# Nanobody substitutions against an Hpt domain-containing protein

The surface this nanobody covered was a helical face of an Hpt domain-containing protein from Gammaproteobacteria. Leucines, alanines, a cysteine and a tryptophan formed a nonpolar patch there, with glutamates toward one end and a glutamine and a lysine toward the other. All structures and outcomes here came from a structural model, and remain plausible but untested predictions.

Target sequence: MTELSPRAQVLQAQLLRRYLDSIPEKLTQLADAWAVVQASAWSADSLARLKTPVHRLAGSAGSYGLEEVGLAARTLDASLKVSGPTPEQQDEIEQQLETLLCALAVAQKKT

Starting nanobody: QVQLVESGGGLVQPGRSLRLSCAASGYTISDRIMAWYRQAPGKQRELVASILPVDYTQYADSVKGRFTISRDNGKNTVYLQMNSLKPEDTAVYYCNVGLRNYWGQGTQVTVSS

Co-folded model of the target and the binder:
Amino acid sequence: MTELSPRAQVLQAQLLRRYLDSIPEKLTQLADAWAVVQASAWSADSLARLKTPVHRLAGSAGSYGLEEVGLAARTLDASLKVSGPTPEQQDEIEQQLETLLCALAVAQKKT
Amino acid sequence: QVQLVESGGGLVQPGRSLRLSCAASGYTISDRIMAWYRQAPGKQRELVASILPVDYTQYADSVKGRFTISRDNGKNTVYLQMNSLKPEDTAVYYCNVGLRNYWGQGTQVTVSS
């Protein structure tokens, strides 16, 4: 593995910092989307709205070295493919969302 | 089986304070999301405050600066300190763990002149 140049290392650190600084907004977006899932009794529209920010995290977090966030987001993203989840699937989604939110909070605290 | 027991509600005048407690049994709260919700008559249940591991907290806009969520892992208990209470804070307050759809009896808070 060739080392990054000093300039590339600085840019990468700046991009990581901006990503970490966005975590409070990401947490708010997820909490708001989850509130709609609860209020709508798991409607398909509300699940689709929750999936959007989860999918973005699944695609982006690994690029910033946030492996626990990435894994949690990919796991939840896969579970959110179902329409009309059963009570058992709802339990899994609740647990996976809790895992994702906790991973985001931990990543934020590291800064 | 999770059991959550809310307490500390009451009737108070506007501007006063109350402290709600939620004692958990059947498991440990230290690595879970804990939250307070409230439901006023004729309204949907709404999130008031949450506390995540590493003590990351979030608040509804209507209570920011007035309410503080905290926990004591040694007592396996979550608190909601409610200052500068307003009539619109009148509701039954519920404790929640892990985003689960489980609701106890709650504790009534009434803010009235």

Numbering runs sequentially along each chain and follows no antibody scheme. Initially, the binder's CDR1 lay against target Glu98, Leu101 and Cys102, CDR2 surrounded Ala105 and reached Leu27, and CDR3 met Trp34 and the stretch from Glu94 to Glu98. Each step was made from, and compared with, the best design so far, called the parent.

## Threonine in place of Leu99

The variant with threonine in place of Leu99 was predicted to bind more weakly than the parent. In CDR3, the leucine had rested against target Trp34, Leu97 and Glu98. The threonine instead met Trp42, Gln90 and Glu94, with a backbone hydrogen bond to the last. The whole nanobody shifted, taking its Ile33 off target Leu101 and Cys102, perhaps because a smaller, more polar side chain anchored the loop less well.

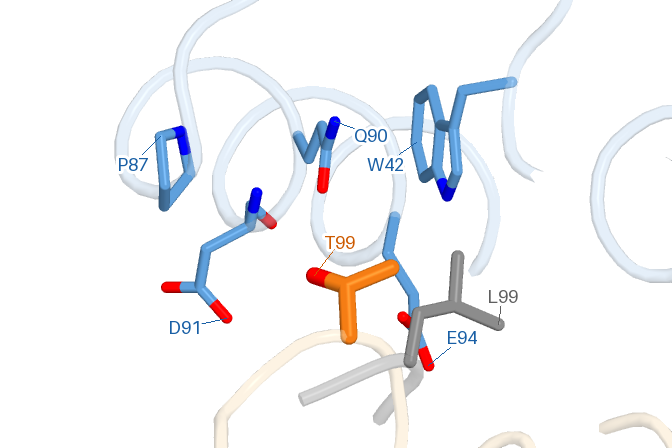
Threonine in place of Leu99 near target Trp42, Gln90 and Glu94, with the old binder laid onto the new pose, the old side chain gray, the new one orange and target residues blue. Dashes in these pictures mark polar contacts in a single prediction; the description keeps to bonds found in a majority of the models.

## Methionines in place of Leu52 and Tyr56, histidine in place of Gly98

When it came to methionines in place of Leu52 and Tyr56 plus histidine in place of Gly98, predicted binding got far worse. In CDR2, Leu52 had covered target Leu101 and Ala105, and Tyr56 had covered Leu27 and Ala105, while Gly98 in CDR3 only grazed the glutamates. The variant could not be placed reliably, and no one substitution could be blamed.

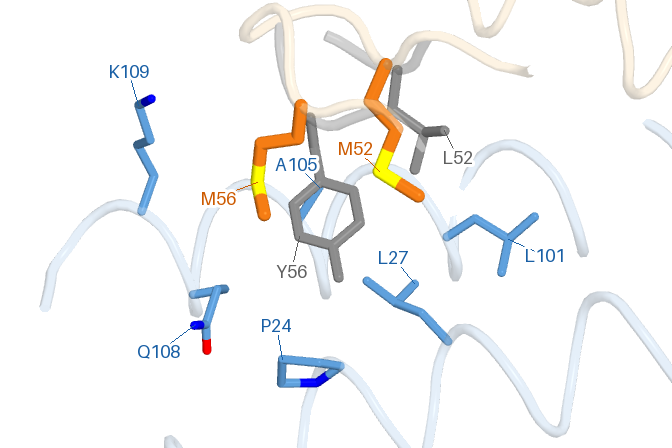
Methionines in place of Leu52 and Tyr56, laid onto the parent's pose near target Leu27, Leu101 and Ala105.

## Aspartate in place of Asn101

The computed outcome of aspartate in place of Asn101 was a less stable complex. This CDR3 asparagine had only brushed target Glu94, and the aspartate kept no lasting contact. The binder moved, its Ile33 leaving target Leu101 and Cys102. Repulsion between the new carboxylate and the nearby acidic residues was one possible cause.

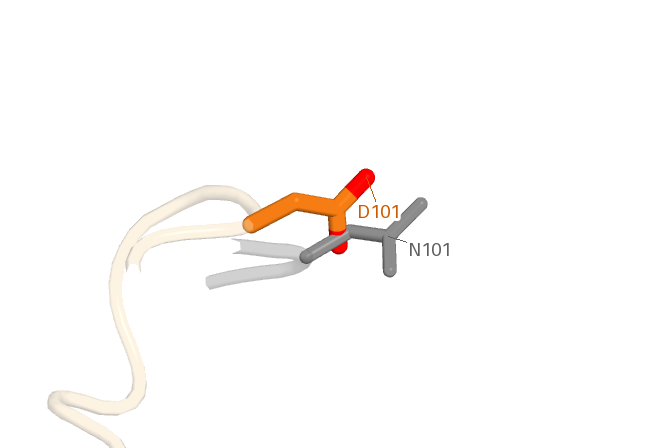
Aspartate in place of Asn101, with the old binder laid onto the new pose and no target residue near enough to draw.

## Proline in place of Arg32

For proline in place of Arg32, the model returned severely impaired binding. The CDR1 arginine had lain against target Glu98 and formed a salt bridge with it, whereas the variant found no convincing pose. Proline both removes the charge and constrains the backbone, and either could have mattered.

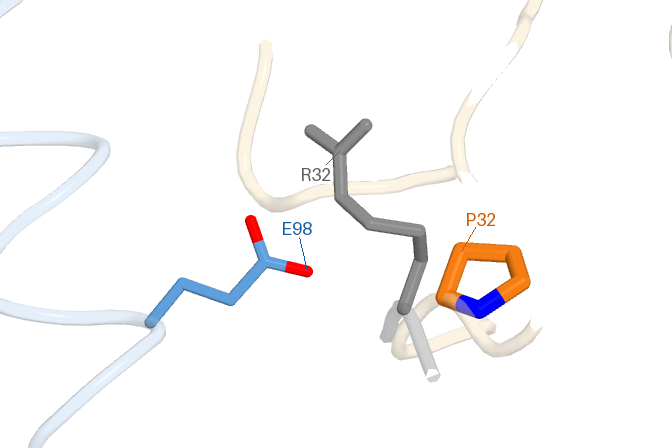
Proline in place of Arg32, shown with target Glu98.

## Valine in place of Leu99, glutamine in place of Arg100

For valine in place of Leu99 with glutamine in place of Arg100, predicted binding was lower. CDR3 lost the leucine's packing around target Trp34 and the arginine's salt bridge to Glu94. In a shifted pose, the valine sat against target Asp91 and the glutamine scarcely reached Gln90. The two effects could not be separated.

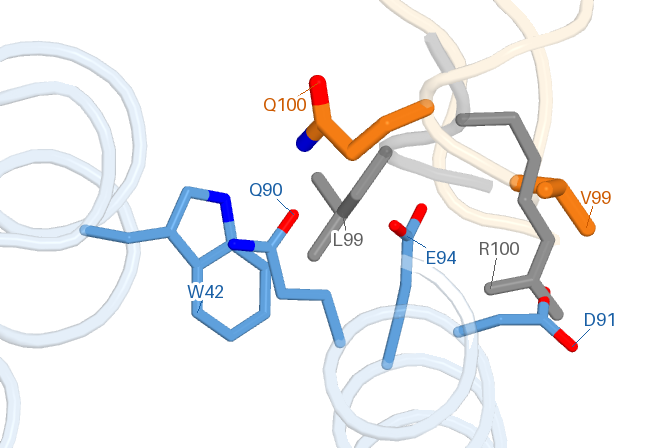
Valine in place of Leu99 and glutamine in place of Arg100 near target Gln90, Asp91 and Glu94, with the old binder laid onto the new pose.

## Phenylalanine in place of Gly98

Once phenylalanine stood in place of Gly98, the binder was expected to grip far more loosely than the parent. The glycine had been just within reach of target Glu94 and Glu98, and no dependable pose emerged for the variant. A rigid aromatic ring may have been hard to accommodate in this part of CDR3.

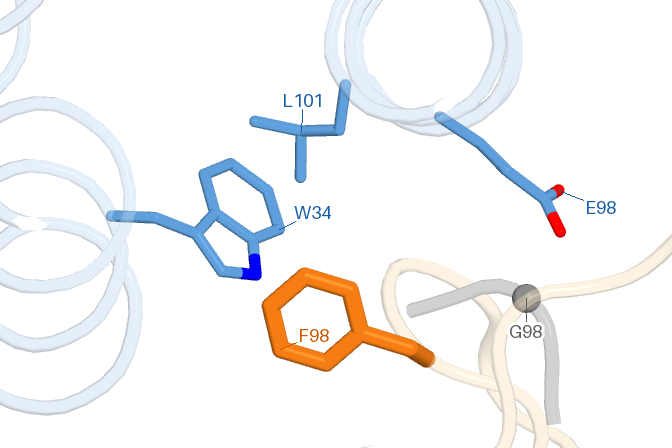
Phenylalanine in place of Gly98, laid onto the parent's pose near target Trp34, Glu98 and Leu101.

## Serine in place of Arg32

The variant with serine in place of Arg32 was predicted to bind much more weakly. Short and neutral, the serine hardly reached target Glu98 and could not replace the salt bridge. Since serine lacks proline's backbone constraint, the two results together suggested that the arginine's charge and reach were what counted.

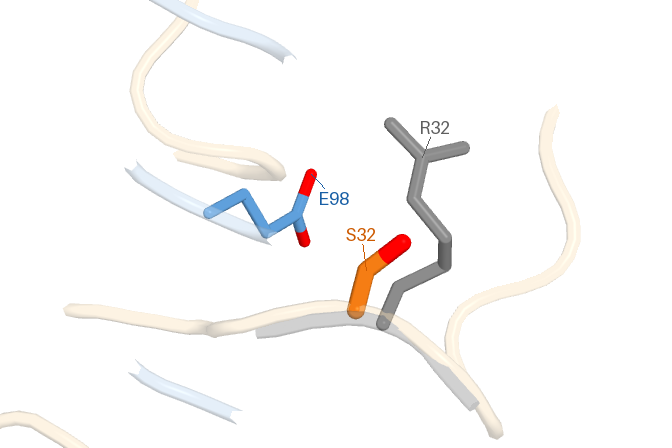
Serine in place of Arg32, shown with target Glu98.

## Glutamates in place of Pro53 and Gln58

As for glutamates in place of Pro53 and Gln58, modelled binding became far worse. In CDR2, the proline had leaned on target Cys102, and the glutamine had skimmed Leu27, Thr28 and Ala31. Extra negative charge probably suited this partly acidic face poorly, although there was no trustworthy pose to check that against.

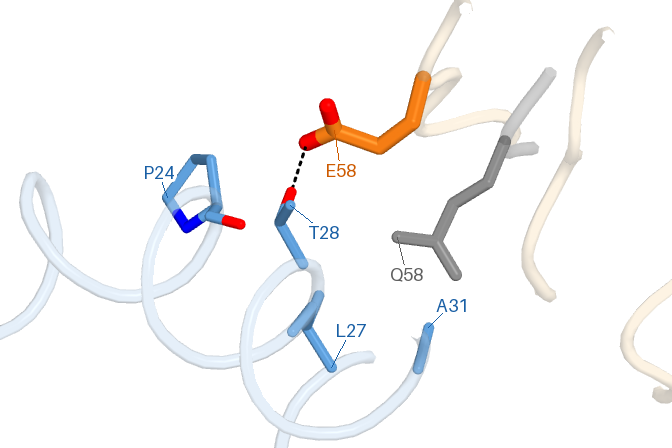
Glutamate in place of Gln58 near target Pro24, Leu27, Thr28 and Ala31.

## Tyrosine in place of Leu52, valine in place of Leu99

The predicted outcome of tyrosine in place of Leu52 and valine in place of Leu99 was a more stable complex, and both were carried forward. The tyrosine kept the contacts with target Leu101 and Ala105 and added Cys102, as a broad ring on a nonpolar patch might. The valine traded leucine's packing for a backbone hydrogen bond to target Trp34, while binder Arg32 lost its packing against Glu98.

The same valine had appeared earlier, with glutamine at position 100, in a variant predicted to bind more weakly. Its worth may have depended on its neighbours, or the tyrosine may have supplied the gain.

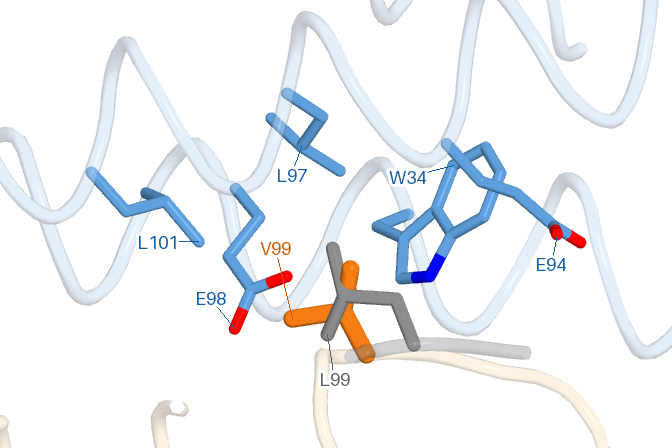
Valine in place of Leu99 near target Trp34, Glu94, Leu97 and Glu98.

## Phenylalanine in place of Ile33, valine in place of Gln58

With phenylalanine in place of Ile33 and valine in place of Gln58, the model gave essentially unaltered binding, and neither was kept. The phenylalanine held target Glu98 and Leu101 but not Cys102. The valine replaced a hydrogen bond to the backbone of target Pro24 with nonpolar contact. The binder's framework Tyr37 gained target Ala31 and Ala35, while its Val99 lost the bond to Trp34, so gains and losses apparently cancelled.

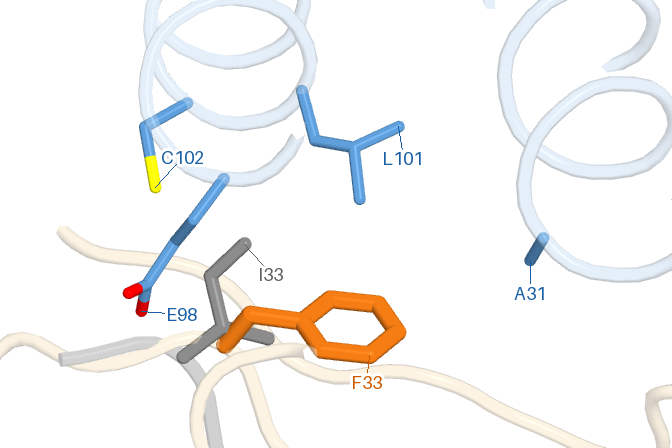
Phenylalanine in place of Ile33 near target Ala31, Glu98, Leu101 and Cys102.

## Arginine in place of Tyr27

For arginine in place of the binder's Tyr27, computed binding was far lower. Neither residue made a persistent target contact, yet the pose moved and binder Ile33 came off target Leu101 and Cys102. Direct contacts did not explain this, though the tyrosine may have helped hold CDR1 in shape.

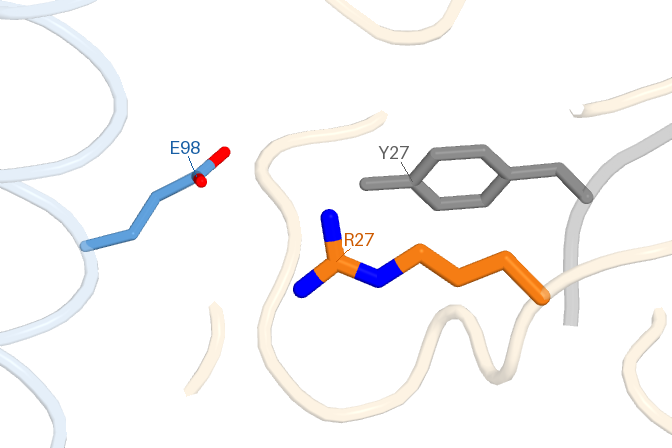
Arginine in place of Tyr27, shown with target Glu98.

## Leucine in place of Gly98

Once leucine was put in place of Gly98, the binder was predicted to grip more tightly, and this became the parent. The glycine had grazed target Glu98, and the leucine only lightly touched Trp34, Gln38 and Leu101. The clearer changes lay elsewhere: binder Val54 gained a backbone hydrogen bond to target Lys109, Val99 settled against Glu94, and Arg100 formed a salt bridge with Asp91, although Ile33 let go of Glu98.

The leucine therefore seemed to act indirectly, perhaps by steadying CDR3 with a side chain more adaptable than phenylalanine's. The two had, however, been tried in different parents.

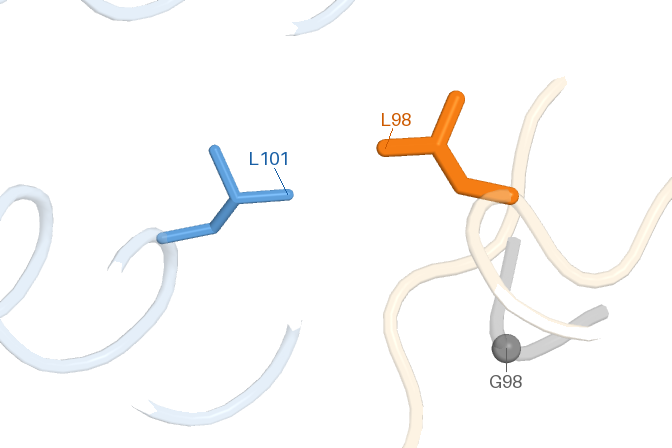
Leucine in place of Gly98 near target Leu101, with the old binder laid onto the new pose.

## Leucine in place of Tyr56

The variant with leucine in place of Tyr56 was expected to bind more weakly than the parent. The tyrosine had spanned target Leu27, Ala105 and Gln108. Leucine kept the latter two and picked up Lys109 but lost Leu27, suggesting that the ring's reach across the helical face mattered more than hydrophobicity alone.

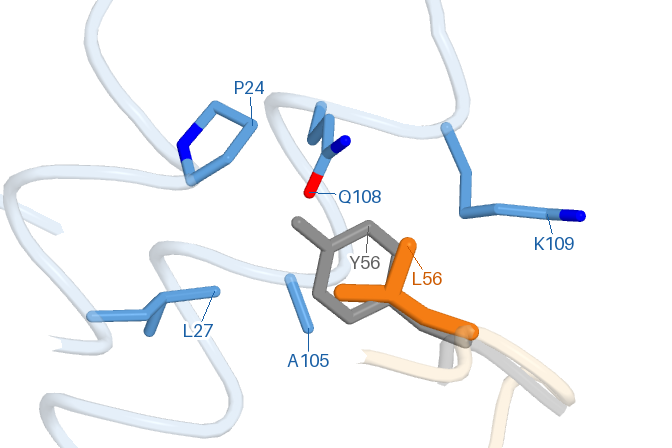
Leucine in place of Tyr56 near target Leu27, Ala105, Gln108 and Lys109.

## Glutamine in place of Pro53, serine in place of Tyr56

When it came to glutamine in place of Pro53 and serine in place of Tyr56, predicted binding got worse. The glutamine touched target Cys102 as proline had, but the serine reached only Ala105 and Lys109, giving up Leu27 and Gln108. Binder Gln58 also lost its hydrogen bond to target Pro24. The preceding step made the missing tyrosine the likelier cause, without proving it.

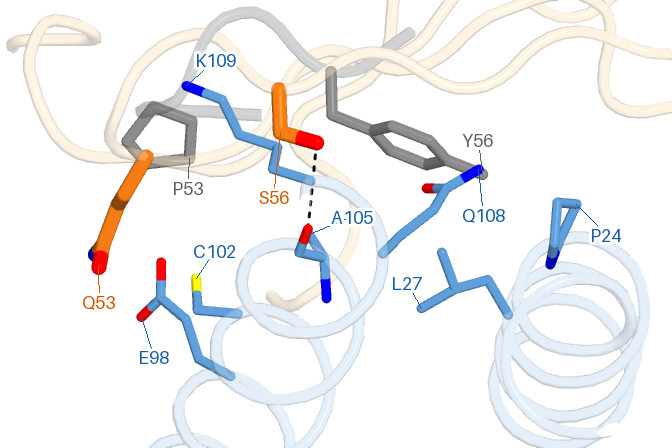
Glutamine in place of Pro53 and serine in place of Tyr56 near target Leu27, Cys102, Ala105 and Lys109.

## Glutamines in place of Pro53 and Arg100, asparagine in place of Val54

The modelled outcome of glutamines in place of Pro53 and Arg100, with asparagine in place of Val54, was a more stable complex, and all three were carried forward. Binder Gln53 stayed on target Cys102 and hydrogen-bonded to Glu98. Next to it, Asn54 gave up valine's contact with target Val106, kept those with Ala105 and Lys109, and added a hydrogen bond to the Ala105 backbone. In CDR3, Gln100 exchanged salt bridges with target Asp91, Glu94 and Glu98 for a hydrogen bond to Glu98.

Amides can donate hydrogen bonds to both carboxylates and backbone carbonyls, which may have offset the lost salt bridges and the departure of binder Ile33 and Tyr52 from target Cys102. The gain could only be assigned to the set.

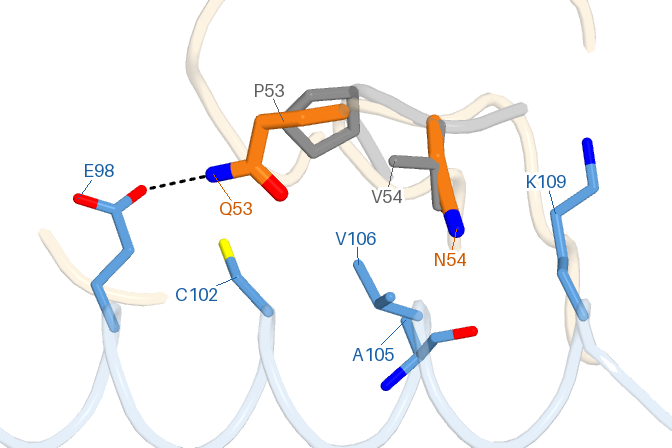
Glutamine in place of Pro53 and asparagine in place of Val54 near target Glu98, Cys102, Ala105 and Lys109.

## Glutamine in place of Asp31

For glutamine in place of Asp31, the model showed about the same binding, and the parent stayed. Both side chains at this CDR1 position merely skirted target Glu98. Binder Gln53 lost its hydrogen bond to that glutamate, which hinted that the bond was not decisive by itself.

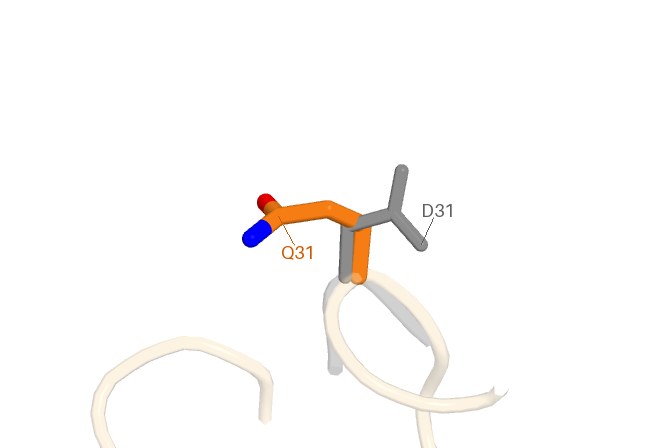
Glutamine in place of Asp31, with no target residue near enough to draw.

## Tryptophan in place of Tyr52

For tryptophan in place of Tyr52, predicted binding was much lower. The tyrosine had by now nestled against target Leu27, Leu101 and Ala105, and the variant had no credible placement. The larger double ring presumably exceeded the room available.

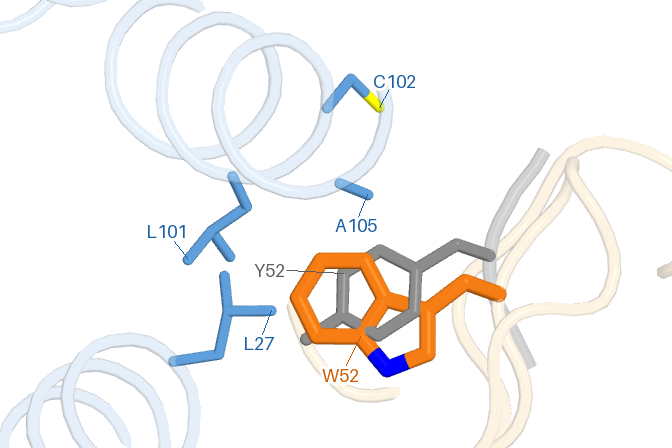
Tryptophan in place of Tyr52 near target Leu27, Leu101, Cys102 and Ala105.

## Threonine in place of Asp31, tyrosine in place of Leu98

Once threonine stood in place of Asp31 and tyrosine in place of Leu98, the binder was expected to hold on more loosely. Threonine, like aspartate, hardly met target Glu98. The tyrosine lay against target Ala31 and Leu101 but lacked the backbone hydrogen bond to Trp34 that leucine made in this parent, and binder Gln53 lost its bond to Glu98. This fitted the earlier trouble with rings at position 98, though the threonine could have contributed.

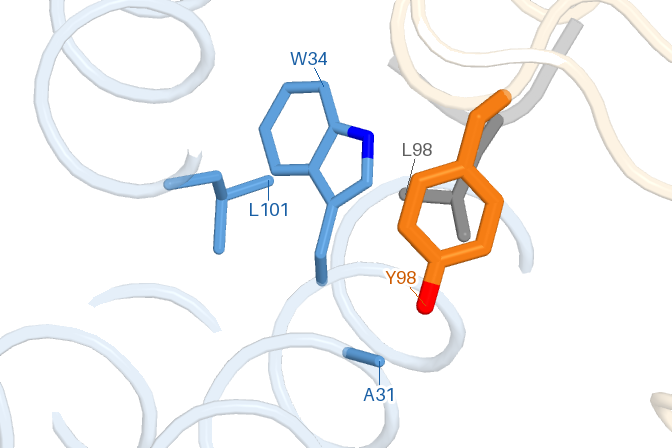
Tyrosine in place of Leu98 near target Ala31, Trp34 and Leu101.

## Serine in place of Arg32, lysine in place of Ile33, isoleucine in place of Tyr52

The variant with serine in place of Arg32, lysine in place of Ile33 and isoleucine in place of Tyr52 was predicted to bind far more weakly, and yielded no reliable pose. It removed the salt bridge to target Glu98, put a charge where isoleucine had met Leu101, and took the ring off Leu27, Leu101 and Ala105. The serine alone had been very costly in an earlier parent and might have sufficed here.

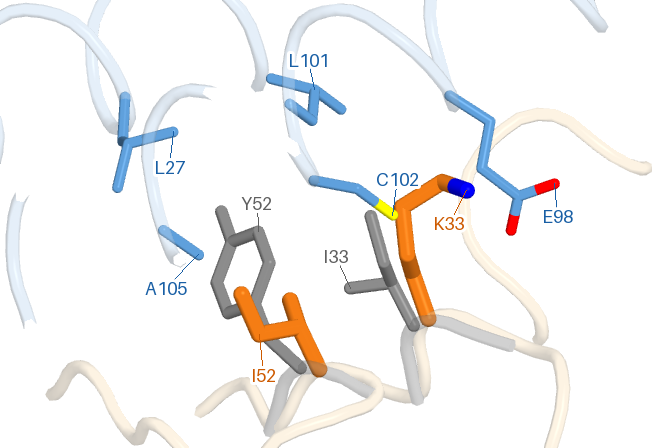
Lysine in place of Ile33 and isoleucine in place of Tyr52, laid onto the parent's pose near target Leu27, Glu98, Leu101 and Ala105.

## The final design and what the target wants

The best design combined Tyr52, Gln53, Asn54, Leu98, Val99 and Gln100. It was predicted to bind far better than the starting nanobody, and its interface was modelled with confidence.

Final nanobody: QVQLVESGGGLVQPGRSLRLSCAASGYTISDRIMAWYRQAPGKQRELVASIYQNDYTQYADSVKGRFTISRDNGKNTVYLQMNSLKPEDTAVYYCNVLVQNYWGQGTQVTVSS

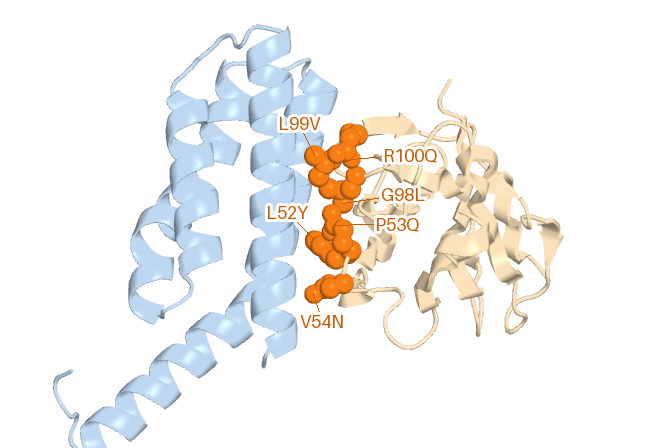
The whole final complex, with the target pale blue, the binder pale orange and the side chains that differ from the start as orange spheres.

The predictions favored covering target Leu27, Leu101 and Ala105 with tyrosines at binder positions 52 and 56, supported by a nonpolar residue at 33. They favored arginine at 32 to pair with target Glu98 and, as a group, amides at 53, 54 and 100 to bond with that glutamate and the Ala105 backbone. In CDR3, they preferred the aliphatic Leu98 and Val99, both of which ended with backbone hydrogen bonds to target Trp34.

They argued against replacing binder Arg32, shortening Tyr56, enlarging Tyr52 to tryptophan, or putting arginine in place of Tyr27, even though that tyrosine had no lasting target contact. Partly on the evidence of combined substitutions, they also disfavored aromatic rings at binder position 98 and added negative charge at 101 or at 53 and 58 together.